A protein surface that mixes charged and greasy side chains poses an awkward problem. Covering the greasy ones pays, but stripping water from a charge is costly unless something replaces it. How can a small binder do both? Our target is a HIT domain-containing protein from Hyphomicrobiales, possibly just one domain of it, and our minibinder has 67 residues. Every structure and outcome here is a computed prediction, untested by experiment.

Target sequence: MTRAVARWGCFLPDLTRLASGSSTTNLPASISAIGALIARRVPCEDKDLDNMRAFELDPRLASDTTMIGRLGLCELRLMNDRRWPWLLLVPQREGVTEFHDLTPLDQTMLTFETGLVSKALKNLSGAAKINIGALGNIVPMFHLHIVARSDGDPNWPGPVWGYGTAETYEAAAANRFAADIRQAVLPA

Starting binder: MSLSSKRKEIESEMILFSEEQLEEMKKAIIKVAEEMGYSVRFEEEERISSSGKKYYVLKFILRKKPQ

Predicted complex (target, then binder):
């Protein structure tokens, strides 16, 4: 009999590691720090530390988003712009700036995770469409956008990129939406 | 010849939500890994979420084939 309840052991953050991660107290950004605390990595063993330490998220991606959780390949994040339900998938591979830098296996994994996330986001938001794309003209680290779109949303039917000025979430609202997305995408 | 080489192994995993997804993804991973020149070994675990939904964790370990 397989143990039934998955508590996200590999995806929950180790709070002791976060608290001692720098020479001084790390002041967490409000929503981003909460998302990181939810993404627990214990007990994903230390034996693969070389792979884990090879990837560091670009600070600009970190500051512009809220952590939701980790899939197999990608970290899932919520864009801090409440004008659209807007997610990022960030493959946890150092040095990747283009889709074609991913191995064929990683491309296969990304495609599956994109489908999973886009379906969940569409269902959760009630959106008419999902828009998917990778740009990278400002932040070169590869990240895939998944955006829920509806008739009459800001800039409809045009793309969200480059339109207007971001409208940030209130911290509690971002946390609630991130939790809803996590519950819809990841096994609870 | 002893080949205890965990540093040569690439480990990754996926979460899947049906037996059909599990079997189709295993087939796809085998084919793609072989095209990359790797053998693949799977470890899989069936789990049940707190809401009672069955799901699968598929771990795959790739090892580069001899040239």

The starting design has no reliably predicted position on the target. Each step mutates the best design so far and is judged against it.

## Step 1: positions 15 and 47

Q: Does predicted binding get worse or better with Ile15 to Leu and Arg47 to Lys?

A: Most likely neither. Both mutations, in the binder's first and second strands respectively, are conservative: one greasy side chain for another, one positive charge for another. The binder still cannot be placed with confidence, so there are no contacts to interpret. We keep the starting design.

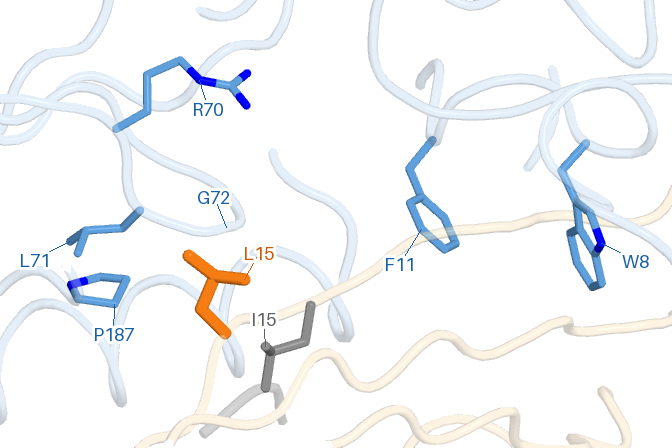
Ile15 to Leu, with the old side chain gray, the new one orange, and target residues including Leu71, Gly72 and Pro187 blue. The close-ups each come from a single predicted structure, whose polar contacts are dashed; the text goes by what most predictions agree on, which may be fewer bonds.

## Step 2: position 11

Q: Does Glu11 to Tyr reduce the binder's affinity for the target?

A: No, predicted affinity seems steady. An aromatic ring replaces an acid in the first strand, but the binder's placement remains uncertain. The starting design stays.

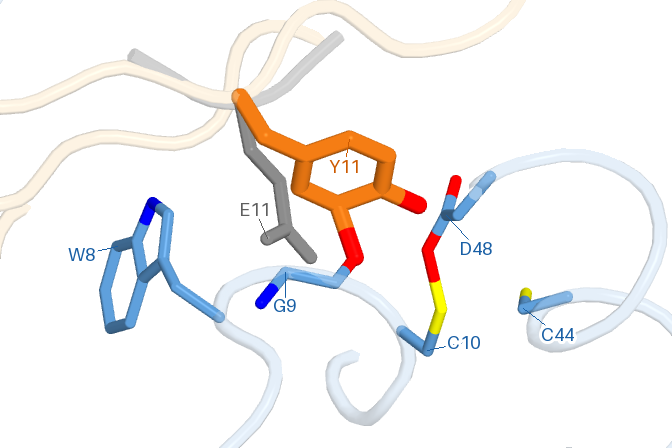
Glu11 to Tyr, with target Trp8, Cys44 and Asp48.

## Step 3: position 12

Q: Does Ser12 to Arg weaken binding?

A: No, it is predicted to strengthen it greatly. The binder now has a credible position, with this first-strand arginine forming a salt bridge to target Asp106 and lying against target Met109. Arginine suits a mixed surface, since its charged tip sits on a long hydrocarbon stem. That apparently outweighs the nearby positive charge of target Arg93. This becomes the best design so far.

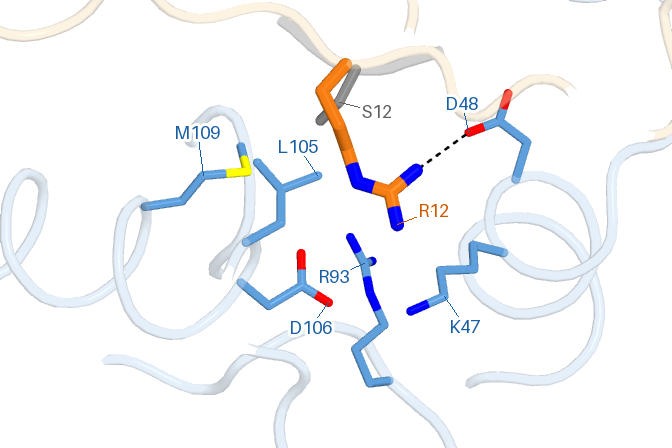
Ser12 to Arg, with target Arg93, Asp106 and Met109.

## Step 4: position 12

Q: Can you tell me whether binding gets worse or better with Arg12 to Tyr?

A: Worse, most likely, by the prediction. The ring still covers target Met109 and adds Leu105, but the binder moves and the salt bridge to target Asp106 is gone. Extra packing does not seem to replace the charge pair, so Arg12 stays.

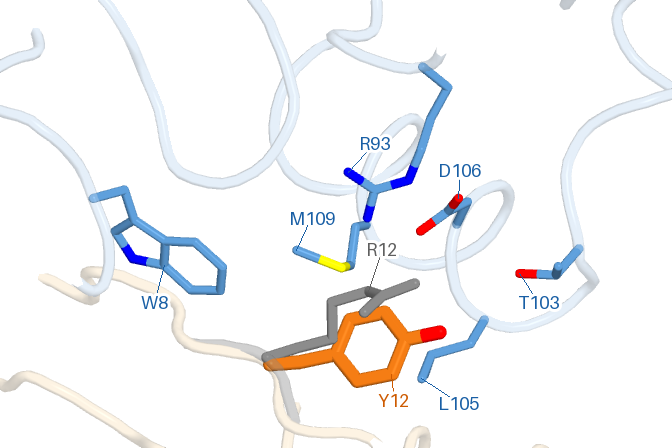
Arg12 to Tyr, with target Leu105, Asp106 and Met109.

## Step 5: positions 12, 13 and 49

Q: Do Arg12 to Met, Glu13 to Gln and Ser49 to Val reduce affinity?

A: Yes, modelled affinity seems to decrease. Methionine touches target Leu105 but loses Asp106 and Met109. Gln13 only grazes target Gly72 and Met109, as glutamate did, while second-strand Val49 adds target Ala188 to its Pro187 contact. The lost salt bridge is a plausible cause, though three mutations share the blame. None is kept.

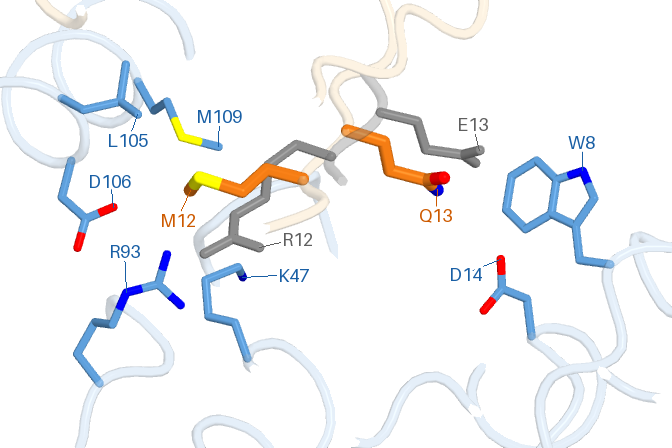
Arg12 to Met and Glu13 to Gln, with target Arg93, Leu105, Asp106 and Met109.

## Step 6: positions 10, 17 and 45

Q: Do Ile10 to Leu, Phe17 to Val and Glu45 to Met weaken binding?

A: Yes, the prediction says they do. Position 10 brushes target Leu105 either way, and position 45 has no lasting contact. The clearer change is in a binder loop, where Phe17 rested against target Leu116 and the smaller valine scarcely reaches it. Binder Ile15 also loses target Pro187. Lost hydrophobic packing may explain the result, and we discard all three.

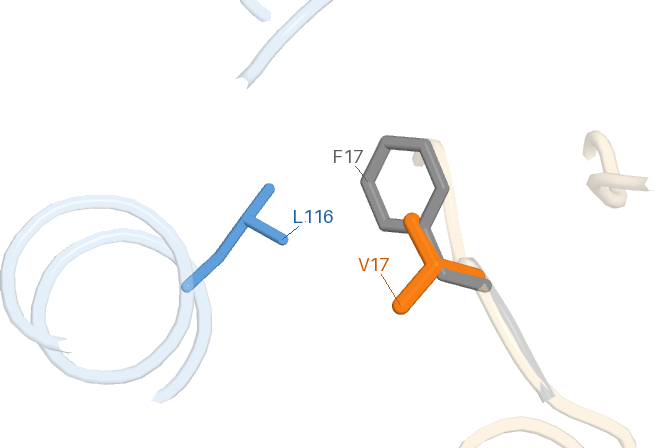
Phe17 to Val, with target Leu116.

## Step 7: positions 11, 17 and 55

Q: Is binding worse or better with Glu11 to Thr, Phe17 to Tyr and Tyr55 to Gly?

A: Worse, the modelling suggests. Position 11 stays clear of the target. Tyr17 keeps target Leu116, adds Val185, Leu186 and Pro187, and hydrogen-bonds to the Val185 backbone. Binder Ser49 and Lys53 gain contacts too. Against that, glycine removes the third-strand ring that lay on target Pro187, and may loosen the strand itself. That could outweigh the gains, but no mutation is isolated. The set is dropped.

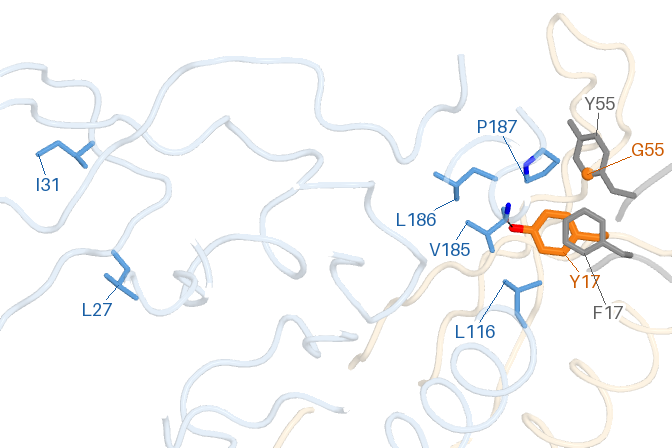
Phe17 to Tyr and Tyr55 to Gly, with target Leu116, Val185 and Pro187.

## Step 8: position 32

Q: Does Val32 to Ile reduce affinity?

A: Yes, computed affinity seems to fall. This residue in the binder's helix sits against target Pro104 and Leu105. Isoleucine keeps both and also reaches Thr108, so the contacts alone do not explain the decline. The binder shifts, perhaps because the extra carbon crowds a snug fit. Val32 stays.

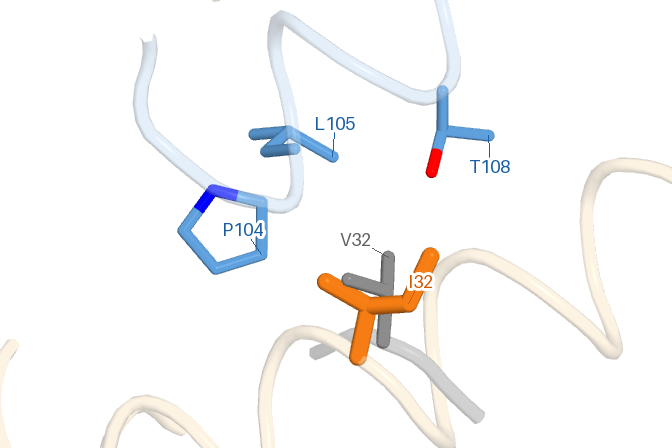
Val32 to Ile, with target Pro104, Leu105 and Thr108.

## Step 9: position 25

Q: Does Met25 to Phe weaken binding?

A: No, it strengthens it in the prediction. From the binder's helix, methionine touched target Phe112, whereas phenylalanine spans both Phe112 and Met109. A broad, nonpolar ring plausibly suits this greasy face of the target helix. As the binder resettles, its Ala28 meets target Phe112 while its Leu16 and Gln21 let go, and its Met14 trades target Met109 for Glu113. We carry Phe25 forward.

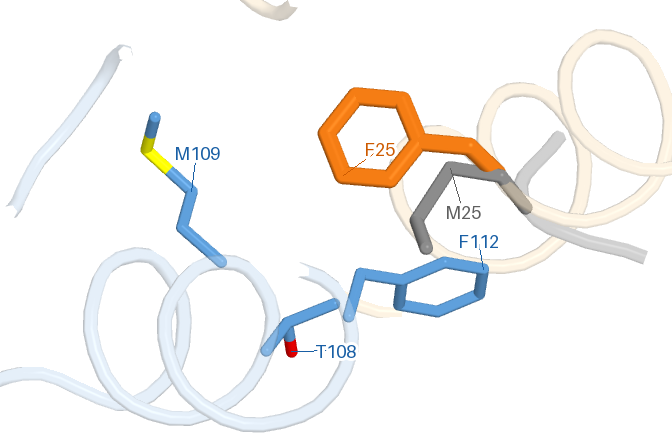
Met25 to Phe, with target Thr108, Met109 and Phe112.

## Step 10: positions 6, 9 and 16

Q: Does binding get worse or better with Lys6 to Ala, Glu9 to Pro and Leu16 to Asn?

A: The predicted answer is worse. None of the original three had a stable contact. Ala6 now grazes target Asp46, and Asn16 touches target Val185 and Pro187, hydrogen-bonding to the Val185 backbone. But binder Phe17 loses those same two residues, and binder Met14 loses target Phe112. Pro9, which makes no contact, lacks a backbone NH and may also disturb the first strand. We keep none of them.

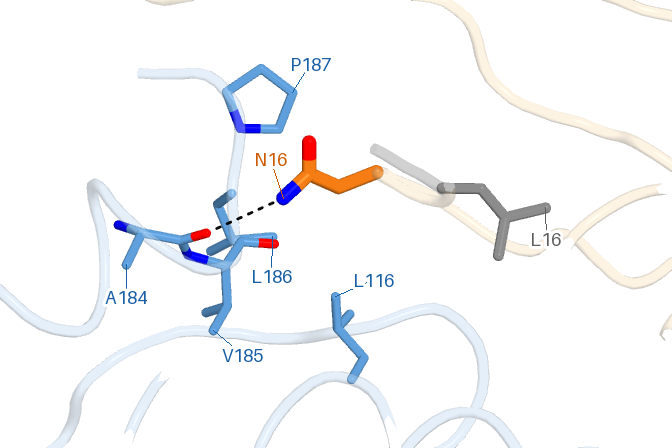
Leu16 to Asn, with target Leu116, Val185 and Pro187.

## Step 11: position 25

Q: Does Phe25 to His reduce affinity?

A: Yes, predicted affinity drops sharply. Phenylalanine covered target Met109 and Phe112, but with histidine the binder no longer has a dependable position at all. Histidine is aromatic too, yet smaller and polar. Since methionine also worked here, the patch seems to need a nonpolar partner more than it needs a ring. Phe25 stays.

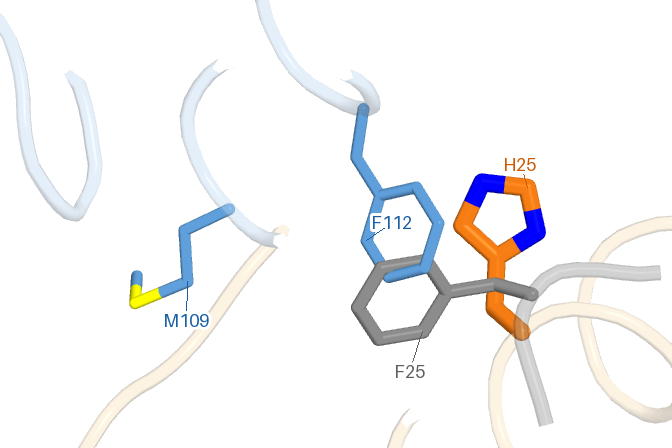
Phe25 to His, with target Met109 and Phe112.

## Step 12: positions 7 and 36

Q: Do Arg7 to Pro and Met36 to Glu weaken binding?

A: No, together they are expected to strengthen it. Arg7, in a loop, had no regular partner, whereas proline nestles against target Lys47 and Asp48. Binder Lys8 gains a salt bridge with target Asp46, and binder Glu9 forms a backbone hydrogen bond with that same residue. In the helix, Glu36 keeps target Pro104 but gives up Leu105. Proline may steady the loop for backbone pairing, though we cannot divide the credit. Both mutations join the best design so far.

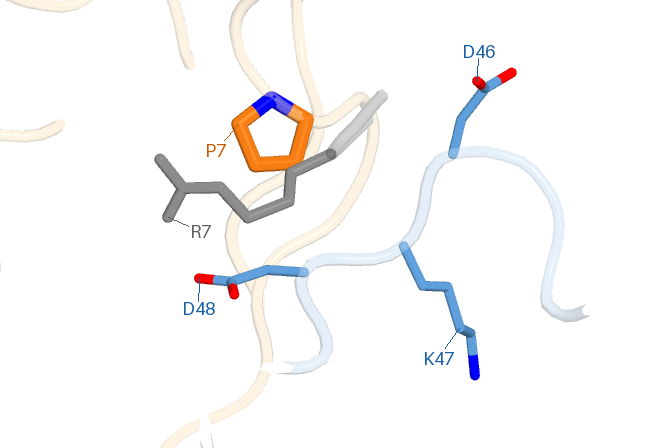
Arg7 to Pro, with target Asp46, Lys47 and Asp48.

## Step 13: position 63

Q: Can you tell me whether Arg63 to Ser makes binding worse or better?

A: Most likely neither, as modelled. This third-strand position has no persistent target contact with either side chain. The binder moves and its Gln21 meets target Leu116, to no evident advantage. Arg63 stays.

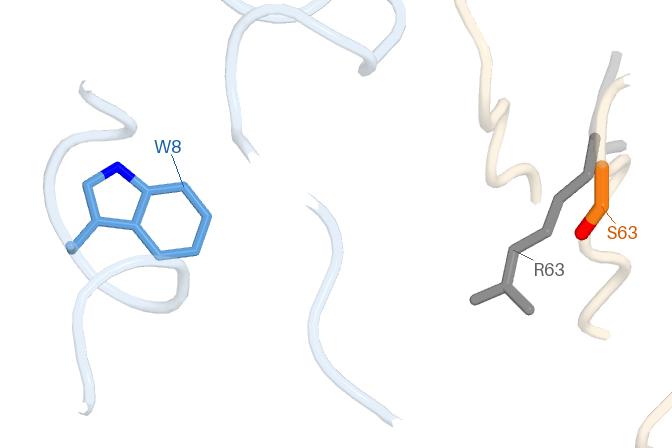
Arg63 to Ser, with target Trp8.

## Step 14: position 41

Q: Does Arg41 to Val reduce affinity?

A: No, computed affinity seems steady. Neither residue engages the target from this spot in the second strand, which probably explains why losing a charge matters so little. The mutation is not carried forward.

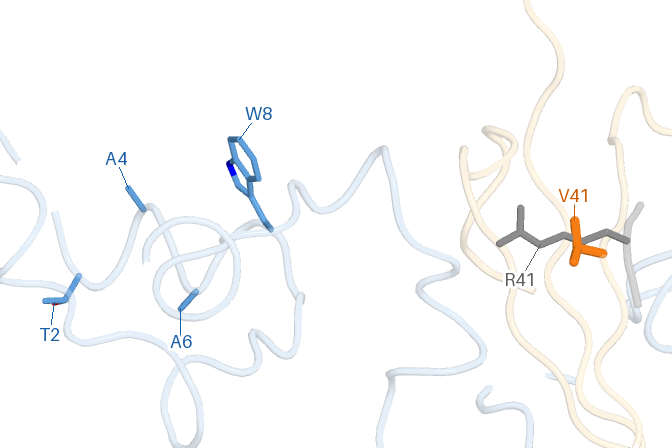
Arg41 to Val, with target Ala4, Ala6 and Trp8.

## Step 15: position 12

Q: Does Arg12 to Asn weaken binding?

A: Yes, in the prediction it does. By now the arginine forms salt bridges with target Asp48 and Asp106 and lies across Leu105 and Met109. Short, neutral asparagine exchanges all that for contact with target Gly72, including a hydrogen bond to its backbone. Binder Glu9 also loses its backbone bond to target Asp46. As with tyrosine and methionine, the missing charge seems costly. We keep Arg12.

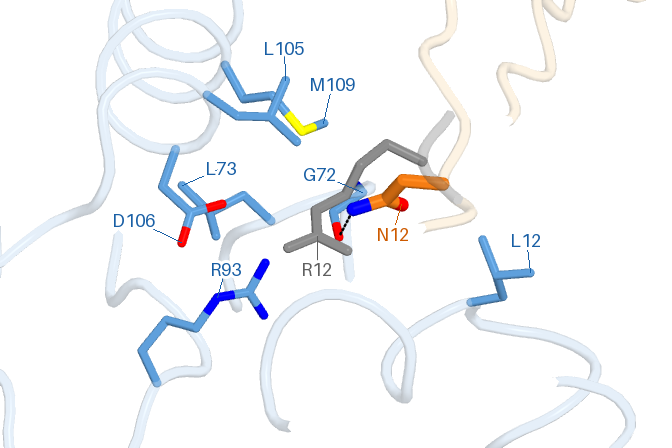
Arg12 to Asn, with target Gly72, Leu105, Asp106 and Met109.

## Step 16: positions 13, 15 and 39

Q: Does binding get worse or better with Glu13 to Asn, Ile15 to Asn and Ser39 to Asn?

A: Better, most likely, by the prediction. The mutated residues themselves do little: Asn13 adds a faint contact with target Asp50, Asn15 loses one with target Leu186, and position 39 stays off the interface. The binder shifts, however. Its Glu11 and Arg12 now hydrogen-bond to the backbone of target Asp48, and Glu11 touches target Leu49, although binder Lys8 loses its salt bridge. Removing the charge at 13 may ease the approach to this acidic stretch, but that is untested alone. All three are kept.

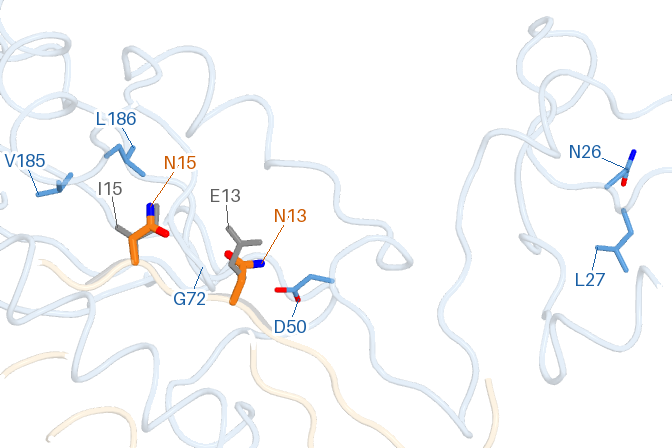
Glu13 to Asn and Ile15 to Asn, with target Asp50, Gly72 and Leu186.

## Step 17: positions 8 and 9

Q: Do Lys8 to Arg and Glu9 to Asp reduce affinity?

A: Yes, predicted affinity falls steeply. Binder Lys8 and Glu9 made backbone hydrogen bonds with target Asp46, and Glu9 also with Asp48. After the mutations, the binder cannot be placed reliably. Both charges are preserved, so why? Aspartate favors strands less than glutamate does and may upset the pairing, though the arginine could also be responsible. Neither is kept.

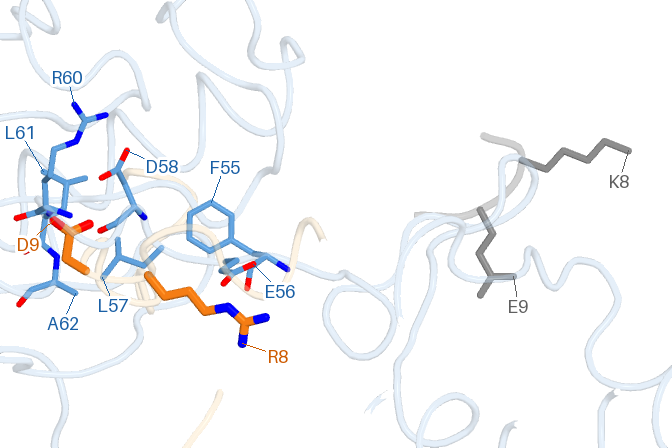
Glu9 to Asp and Lys8 to Arg, with the variant laid onto the earlier design's pose and target Phe55, Glu56 and Arg60 drawn.

## What the target wants

The best design overall comes from step 16. It carries Arg7 to Pro, Ser12 to Arg, Glu13 to Asn, Ile15 to Asn, Met25 to Phe, Met36 to Glu and Ser39 to Asn. It is predicted to bind far better than the start, with a confidently modelled interface.

Final binder: MSLSSKPKEIERNMNLFSEEQLEEFKKAIIKVAEEEGYNVRFEEEERISSSGKKYYVLKFILRKKPQ

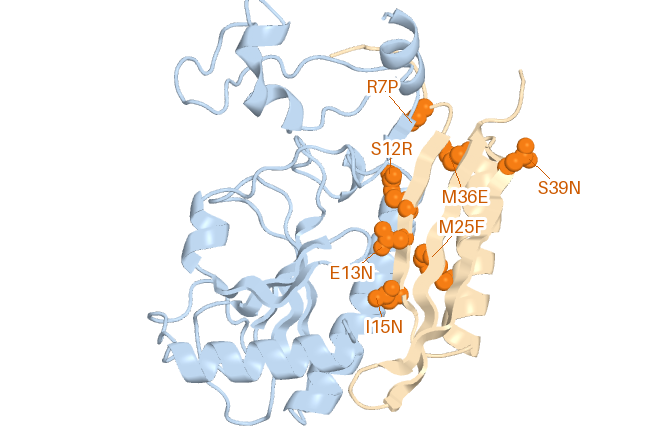
The final complex, with the target pale blue, the binder pale orange and the side chains that differ from the start as orange spheres.

The predictions favor a long, positive side chain at binder position 12, where arginine pairs with target Asp48, Asp50 and Asp106 while covering Leu105 and Met109. Beside it, they favor backbone pairing of binder Lys8, Glu9 and Glu11 with target Asp46 and Asp48, led in by Pro7.

On the greasy surfaces, they favor binder Phe25 over target Met109 and Phe112, and the compact Val32 against target Pro104 and Leu105. Binder Phe17 near target Leu116, and Tyr55 on target Pro187, also look worth keeping, although both were changed only in combination. Binder positions 41 and 63 appear tolerant.

The predictions argue against neutral residues at 12, a polar ring at 25, extra bulk at 32, and casual substitutions at 8 and 9, even ones that preserve charge.